Reshaping an antibody interface on a DUF3887 protein

A phenylalanine on a helix, with strands and loops nearby, marks this site on the target, a DUF3887 domain-containing protein from Mycobacteriaceae. All structures and binding outcomes here come from computational prediction, not measurement.

Target sequence: MAAAITALGIGVALGAAPGATAADAPDQVALTTIDDIAAGNYAAVTARFDPELQKRLSPKALQQVWDGYQRTFGAYQSHGGPEDTARGDLTVVNVPLQMDRMPGQFRVKIHPDGTIAGVYFLREGVPVP

Starting antibody Fv: VH: EVQLVQSGAEVKKPGASVKVSCKASGYFSDLDEYHWVRQAPGQGLEWIGGITRIFELRKYRRKFQGRVTMTADTSTSTVYMELSSLRSEDTAVYYCTRDRVIGSRELIGYWGQGTLVTVSS VL: DVQVTQSPSSLSASVGDRVTITCRSSQSLLDRRGNNLLSWYLHKPGKAPQLLIYGASNRASGVPDRFSGSGSGTDFTLTISSLQPEDFATYYCLQDRSVRPTFGQGTKVEIK

Modelled complex:
Amino acid sequence: MAAAITALGIGVALGAAPGATAADAPDQVALTTIDDIAAGNYAAVTARFDPELQKRLSPKALQQVWDGYQRTFGAYQSHGGPEDTARGDLTVVNVPLQMDRMPGQFRVKIHPDGTIAGVYFLREGVPVP
Amino acid sequence: EVQLVQSGAEVKKPGASVKVSCKASGYFSDLDEYHWVRQAPGQGLEWIGGITRIFELRKYRRKFQGRVTMTADTSTSTVYMELSSLRSEDTAVYYCTRDRVIGSRELIGYWGQGTLVTVSS
Amino acid sequence: DVQVTQSPSSLSASVGDRVTITCRSSQSLLDRRGNNLLSWYLHKPGKAPQLLIYGASNRASGVPDRFSGSGSGTDFTLTISSLQPEDFATYYCLQDRSVRPTFGQGTKVEIK
């Protein structure tokens, strides 16, 4: 008969990595999302959408919007650091974008559970409504 | 085929404003980029500005900055250009044109029929 | 702002002639993807402009084979291999590389 092995009492931290804070979770969602878009991983992005956004914005539609954005603003080059704004229970994260023709702004609206309520590609300086 | 239908000819006095409409028949998308181009008598084509609704982007030729406003109404599939503080040199045919924002391929240039704006005392 | 300059400003030609129009840009029109953001338009009085060539060398839908575009970077050419009666018009290049597109001053092609 196999002997029972007693657990060493090591707790598993869920939902947090070393160096993460509560503000970093929405920021990490936004930064991962723009990085996935830039890499062409549109299905990975839409998998983070809430159910309503998934119905309205398919991976193909997201690609078409991103292609159009790059046609207008030029090819994507890099992004800056995120800036958070609270709106009700949503966290709105703005990420500055460096593009080949003119600067832009990526905006993500994030639920408390970490799912995405909205994505927006904008000209630089559009205020959070 | 998509057609762009513009509002009719206008006669204005110096210092007035004009608002020209451009209605897209059939499909209208916020992804589409709309531009206004004019030709004054005896002159070449001149780009005035453009609007891309979904990106909240409006861009204008520098000489029109402060005198031109471009707007779009998605519910009516209509784009507008308003030019204020009119001068006699603003007498021109004003065209709206539409680019479809699809990849880096062909700019599918749909053009309106033109709107003559005459500025005279 | 990017300037584009056409040459010649006007020319006289006969039906059947080969016509060449050049467009020179003050800056390269290549984007990071290797596309030349230069278009050619035909314009007749009382009509809307018509797209002929996009991306320096691609014919738009419905444009006859006698129209061709070439060049890259700063120097571009529109060629009409055998001029037809309907080709007497003013031709414009348009750069769309910068934030604010700009037209060339135009080249008027007249009957000799």

Numbering is sequential along each chain. Antibody residues are labelled heavy or light, and all others belong to the target. Each trial modifies the incumbent, the best design so far, and is compared with it.

Q: Heavy Leu31 rests against Val65, while heavy Asp99 and light Arg97 form salt bridges with Arg71 and Asp100, respectively. What do heavy L31W, heavy D99W and light R97W do together?

A: Predicted affinity is about the same, so the incumbent stays. Heavy Trp31 covers Ala61, Gln64 and Val65, light Trp97 hydrogen-bonds through its backbone to Arg101, and heavy Trp99 has no steady partner. The added contacts may offset the lost salt bridges.

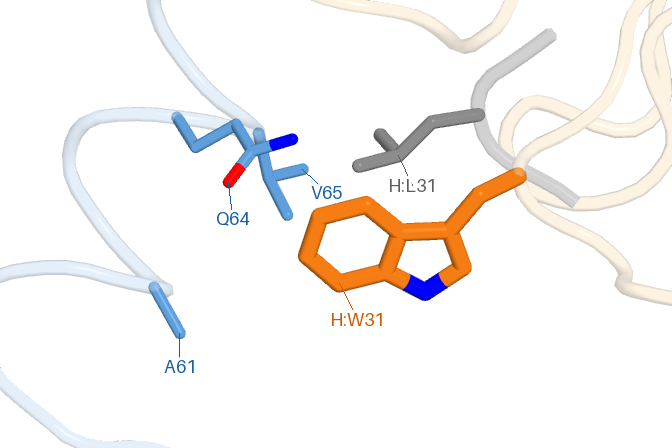
Heavy L31W beside Ala61, Gln64 and Val65, with the old side chain gray, the new one orange and target residues blue. Here and below, any dashes link polar atoms that lie close in one sampled model; the text goes by what most predictions agree on, which may be fewer bonds.

Q: In CDR-H2, heavy Phe55 nestles among Gly68, Tyr69, Thr72, Phe73 and Phe121, and heavy Glu56 meets Leu122 and Val126. Both hydrogen-bond to Arg123 through their backbones. Light Val99 touches Met102. What follows from heavy F55P, heavy E56R and light V99W?

A: Predicted affinity is far lower, and the antibody cannot be placed reliably. This trial alone cannot apportion the loss among the replacements.

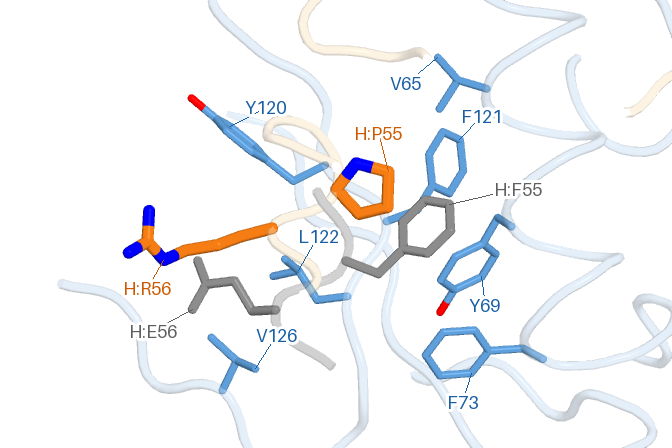
Heavy F55P and E56R with Tyr69, Phe73, Phe121, Leu122 and Val126.

Q: What does heavy F55P do alone, replacing the ring between the helix and Phe121?

A: Again predicted affinity is far lower, with no dependable binding mode. Proline lacks both an aromatic ring and a backbone NH, so packing and the pairing with Arg123 may both suffer.

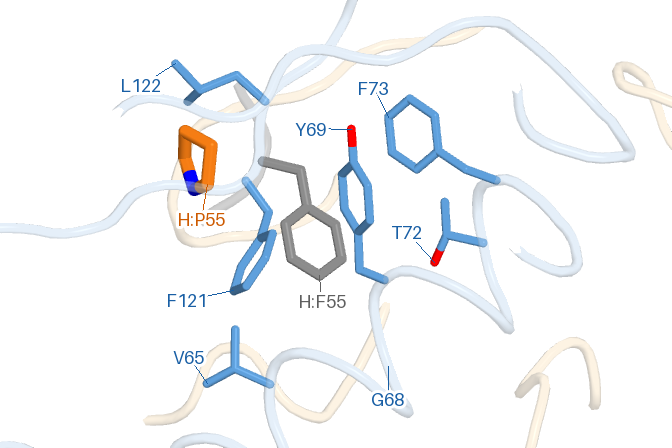
Heavy F55P, laid onto the earlier pose, among Tyr69, Phe73 and Phe121.

Q: And heavy E56R alone, reversing the charge beside Leu122 and Val126?

A: Predicted affinity is lower. Arginine keeps both contacts and the backbone bond to Arg123, so these do not explain the drop. Repulsion from Arg123 is a plausible cause.

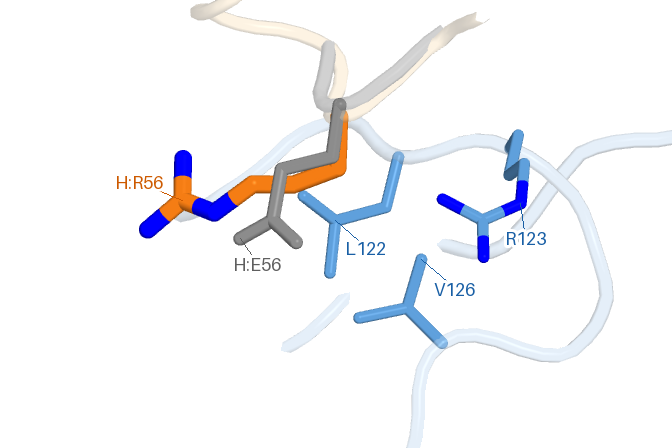
Heavy E56R beside Leu122, Arg123 and Val126.

Q: Light Arg33, in CDR-L1, only grazes Gln70 and Ala75. How does light R33Y fare?

A: It has lower predicted affinity. Tyrosine just brushes Gln70, and light Arg32 trades Gln77 for Ala75. These small shifts offer no clear explanation.

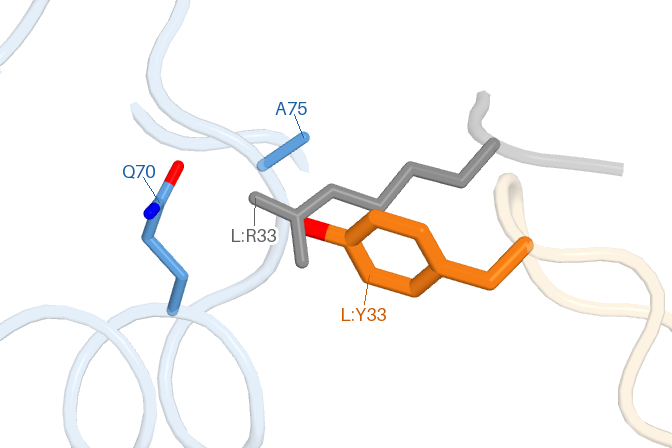
Light R33Y near Gln70 and Ala75.

Q: Heavy F55I puts a branched aliphatic side chain where the ring meets Tyr69, Phe73 and Phe121. What happens?

A: Predicted affinity is much lower, and the complex becomes uncertain. Hydrophobicity alone seems insufficient here.

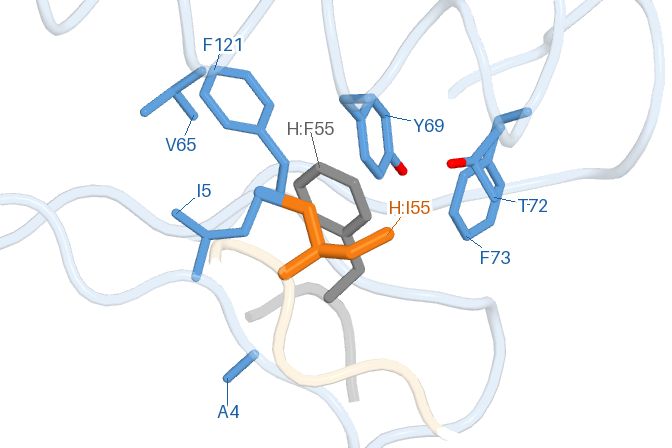
Heavy F55I with Val65, Tyr69, Thr72, Phe73 and Phe121.

Q: Heavy F55H offers those same aromatic neighbors a different flat ring. What is the effect?

A: The result is far lower predicted affinity, without a trustworthy placement. Histidine is probably too small and polar for this pocket.

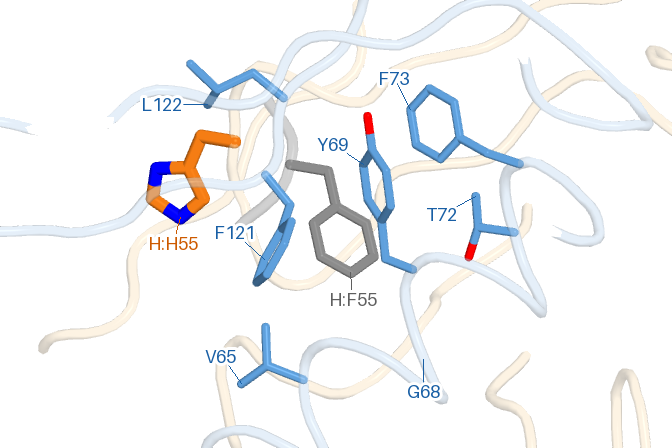
Heavy F55H, laid onto the earlier pose, among Tyr69, Phe73 and Phe121.

Q: What about heavy F55M, which exchanges the ring in that pocket for a flexible, nonpolar chain?

A: Predicted affinity is again far lower, and no convincing complex emerges. Flexibility apparently cannot substitute for a broad aromatic face.

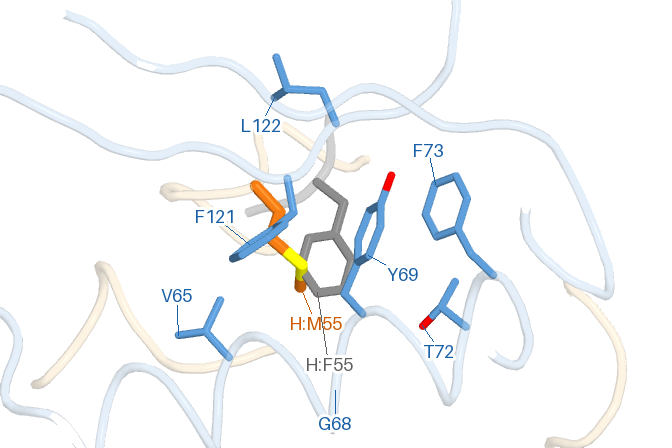
Heavy F55M among Gly68, Tyr69, Phe73 and Phe121.

Q: Heavy Thr52 skims Thr72. In CDR-H3, heavy Asp99 pairs with Arg71 and heavy Val101 lies against Gly68. What comes of heavy T52V, D99G and V101H?

A: Predicted affinity is higher, and all three replacements enter the new incumbent. Heavy Val52 still skims Thr72, and heavy Gly99 and heavy His101 lack steady contacts, but heavy Glu33 gains a hydrogen bond to Thr72. The loops may settle better against the helix, though no single replacement can be credited.

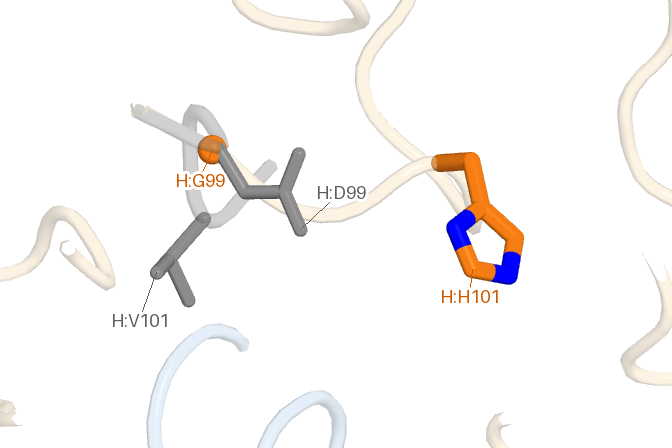
Heavy V101H and D99G, with the old binder laid onto the new pose and no target residue close enough to draw.

Q: Heavy Phe55 retains its contacts with the helix and Phe121 in this incumbent. How does heavy F55I fare here?

A: As before, predicted affinity is far lower and the placement unreliable. The changes elsewhere do not seem to relieve the need for the ring.

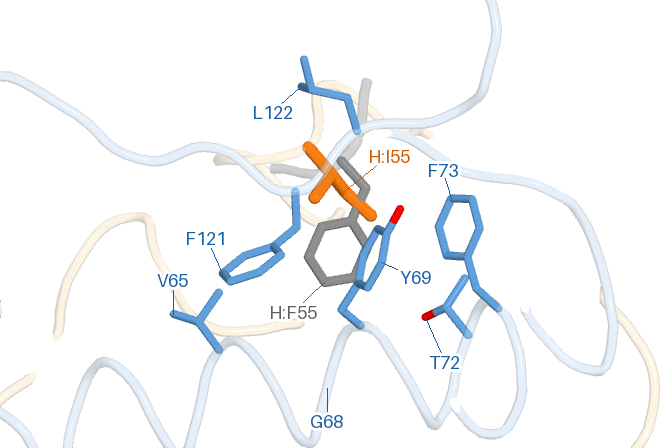
Heavy F55I among Gly68, Tyr69, Phe73 and Phe121.

Q: Heavy Leu57, in CDR-H2, sits against Phe73, Met102 and Arg123. What does heavy L57S do?

A: It leaves predicted affinity far lower. Serine reaches only Phe73, and light Arg32 loses a backbone hydrogen bond to Asp100. A small polar group probably leaves this largely nonpolar space underfilled.

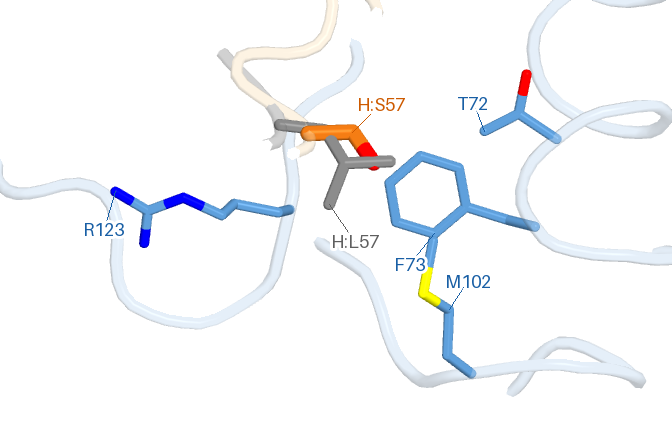
Heavy L57S beside Phe73, Met102 and Arg123.

Q: Heavy Phe55 occupies its pocket, light Arg33 now rests on Ala75, and light Arg97 holds Asp100 by a salt bridge and a hydrogen bond. What results from heavy F55Y, light R33L and light R97G?

A: Predicted affinity is much lower, and the antibody shifts. Heavy Tyr55 keeps most ring contacts and hydrogen-bonds to the backbones of Val65 and Tyr69. Light Leu33 has no steady partner, while light Gly97 gives up Asp100 for a backbone bond to Arg101. Accommodating the hydroxyl or losing the arginines could be costly, but their effects are not separated.

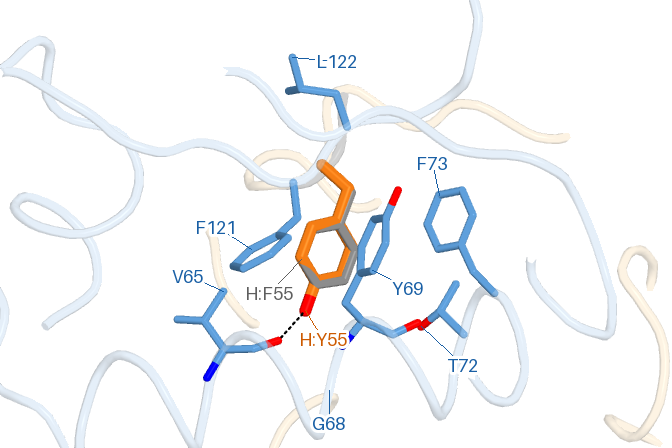
Heavy F55Y among Val65, Tyr69, Phe73 and Phe121.

Q: Heavy L57Q puts an amide where leucine meets Phe73, Met102 and Arg123. How does it compare?

A: Predicted affinity is far lower. Glutamine reaches Phe73 and Met102 but, like serine, misses Arg123. Heavy His101 gains contact with Thr72, while heavy Glu33 loses its bond there and heavy Ile54 leaves Val65. The position likely needs nonpolar character as well as bulk.

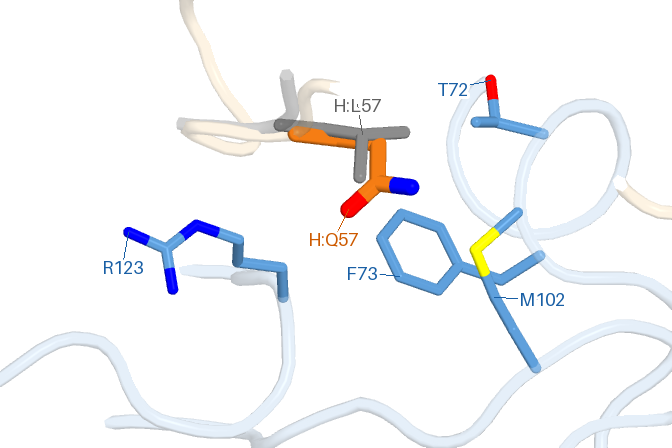
Heavy L57Q beside Thr72, Phe73, Met102 and Arg123.

Q: Heavy Glu33 bonds to Thr72, heavy Glu56 lies along Leu122 and Val126, and heavy Leu57 meets Phe73, Met102 and Arg123. What do heavy E33N, E56D and L57E yield?

A: They give far lower predicted affinity and no reliable complex. A charge in place of leucine is a reasonable suspect, given the other polar replacements there, but either shortened side chain may contribute.

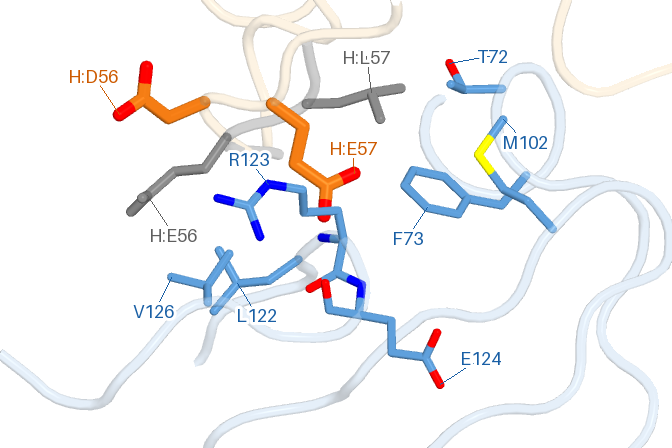
Heavy L57E and E56D, laid onto the earlier pose, with Phe73, Met102, Leu122 and Arg123.

Q: Heavy Ile54, in CDR-H2, leans on Val65. What happens with heavy I54E?

A: Predicted affinity is higher, making this the incumbent. Glutamate only grazes Val65, Phe121 and Leu122, so the contacts do not explain the gain. Perhaps the position is exposed enough to suit a charge.

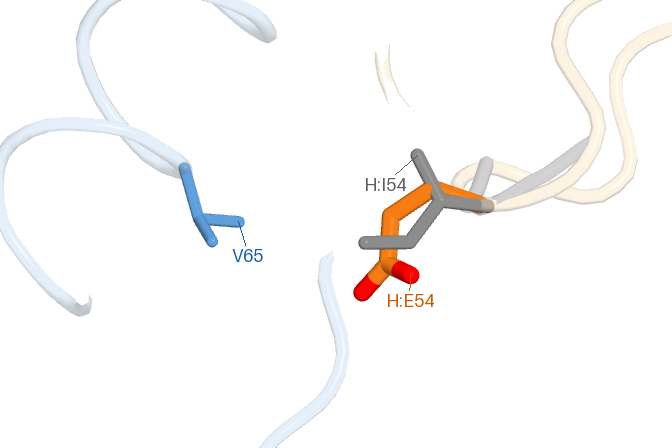
Heavy I54E beside Val65.

Q: Heavy Glu54 has those glancing contacts, heavy Leu107 in CDR-H3 has no steady ones, and light Ser98 in CDR-L3 brushes Arg101. What follows from heavy E54D, heavy L107V and light S98T?

A: Predicted affinity is far lower, and the binding geometry shifts. Heavy Asp54 and heavy Val107 lack steady partners, while light Thr98 still brushes Arg101. Heavy Leu31 loses Val65, heavy Glu33 its bond to Thr72, and heavy Phe55 its contact with Phe121. Conservative replacements can apparently disturb the wider interface, though which is responsible is unknown.

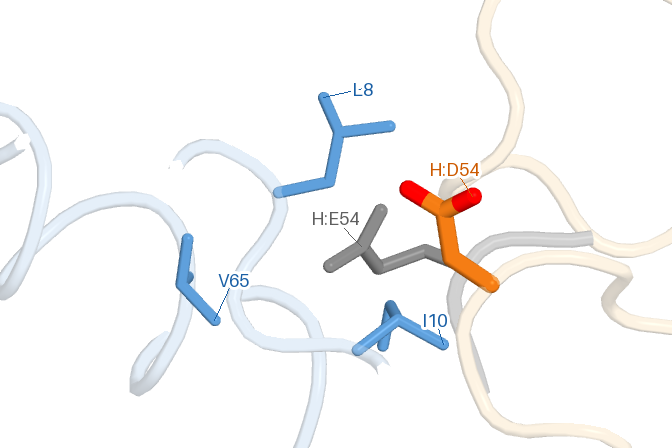
Heavy E54D with Leu8, Ile10 and Val65.

The best design carries heavy T52V, I54E, D99G and V101H, and its predicted affinity is far higher than that of the start. In its confidently modelled interface, heavy His101 rests against Arg71.

Final sequence: VH: EVQLVQSGAEVKKPGASVKVSCKASGYFSDLDEYHWVRQAPGQGLEWIGGIVREFELRKYRRKFQGRVTMTADTSTSTVYMELSSLRSEDTAVYYCTRGRHIGSRELIGYWGQGTLVTVSS VL: DVQVTQSPSSLSASVGDRVTITCRSSQSLLDRRGNNLLSWYLHKPGKAPQLLIYGASNRASGVPDRFSGSGSGTDFTLTISSLQPEDFATYYCLQDRSVRPTFGQGTKVEIK

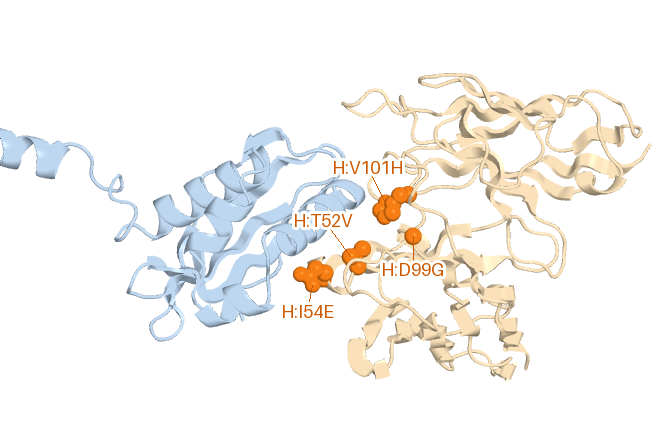
The whole final complex, with the target pale blue, the binder pale orange and side chains that differ from the start as orange spheres.

The predictions favor an interface built around CDR-H2. They prefer phenylalanine at heavy 55, among Tyr69, Phe73 and Phe121, and nonpolar leucine at heavy 57, against Phe73, Met102 and Arg123. Glutamate is favored over arginine at heavy 56, whose backbone bonds to Arg123, and over isoleucine at heavy 54. Heavy Val52, Gly99 and His101 are supported as a set, and the original salt bridge to Arg71 appears dispensable.

Around this core, the best model has heavy Glu33 bonding to Thr72, light Asp96 pairing with Arg101, and light Arg97 with Asp100, although none is tested alone. The predictions argue against proline, isoleucine, methionine or histidine at heavy 55, polar side chains at heavy 57, and tyrosine at light 33.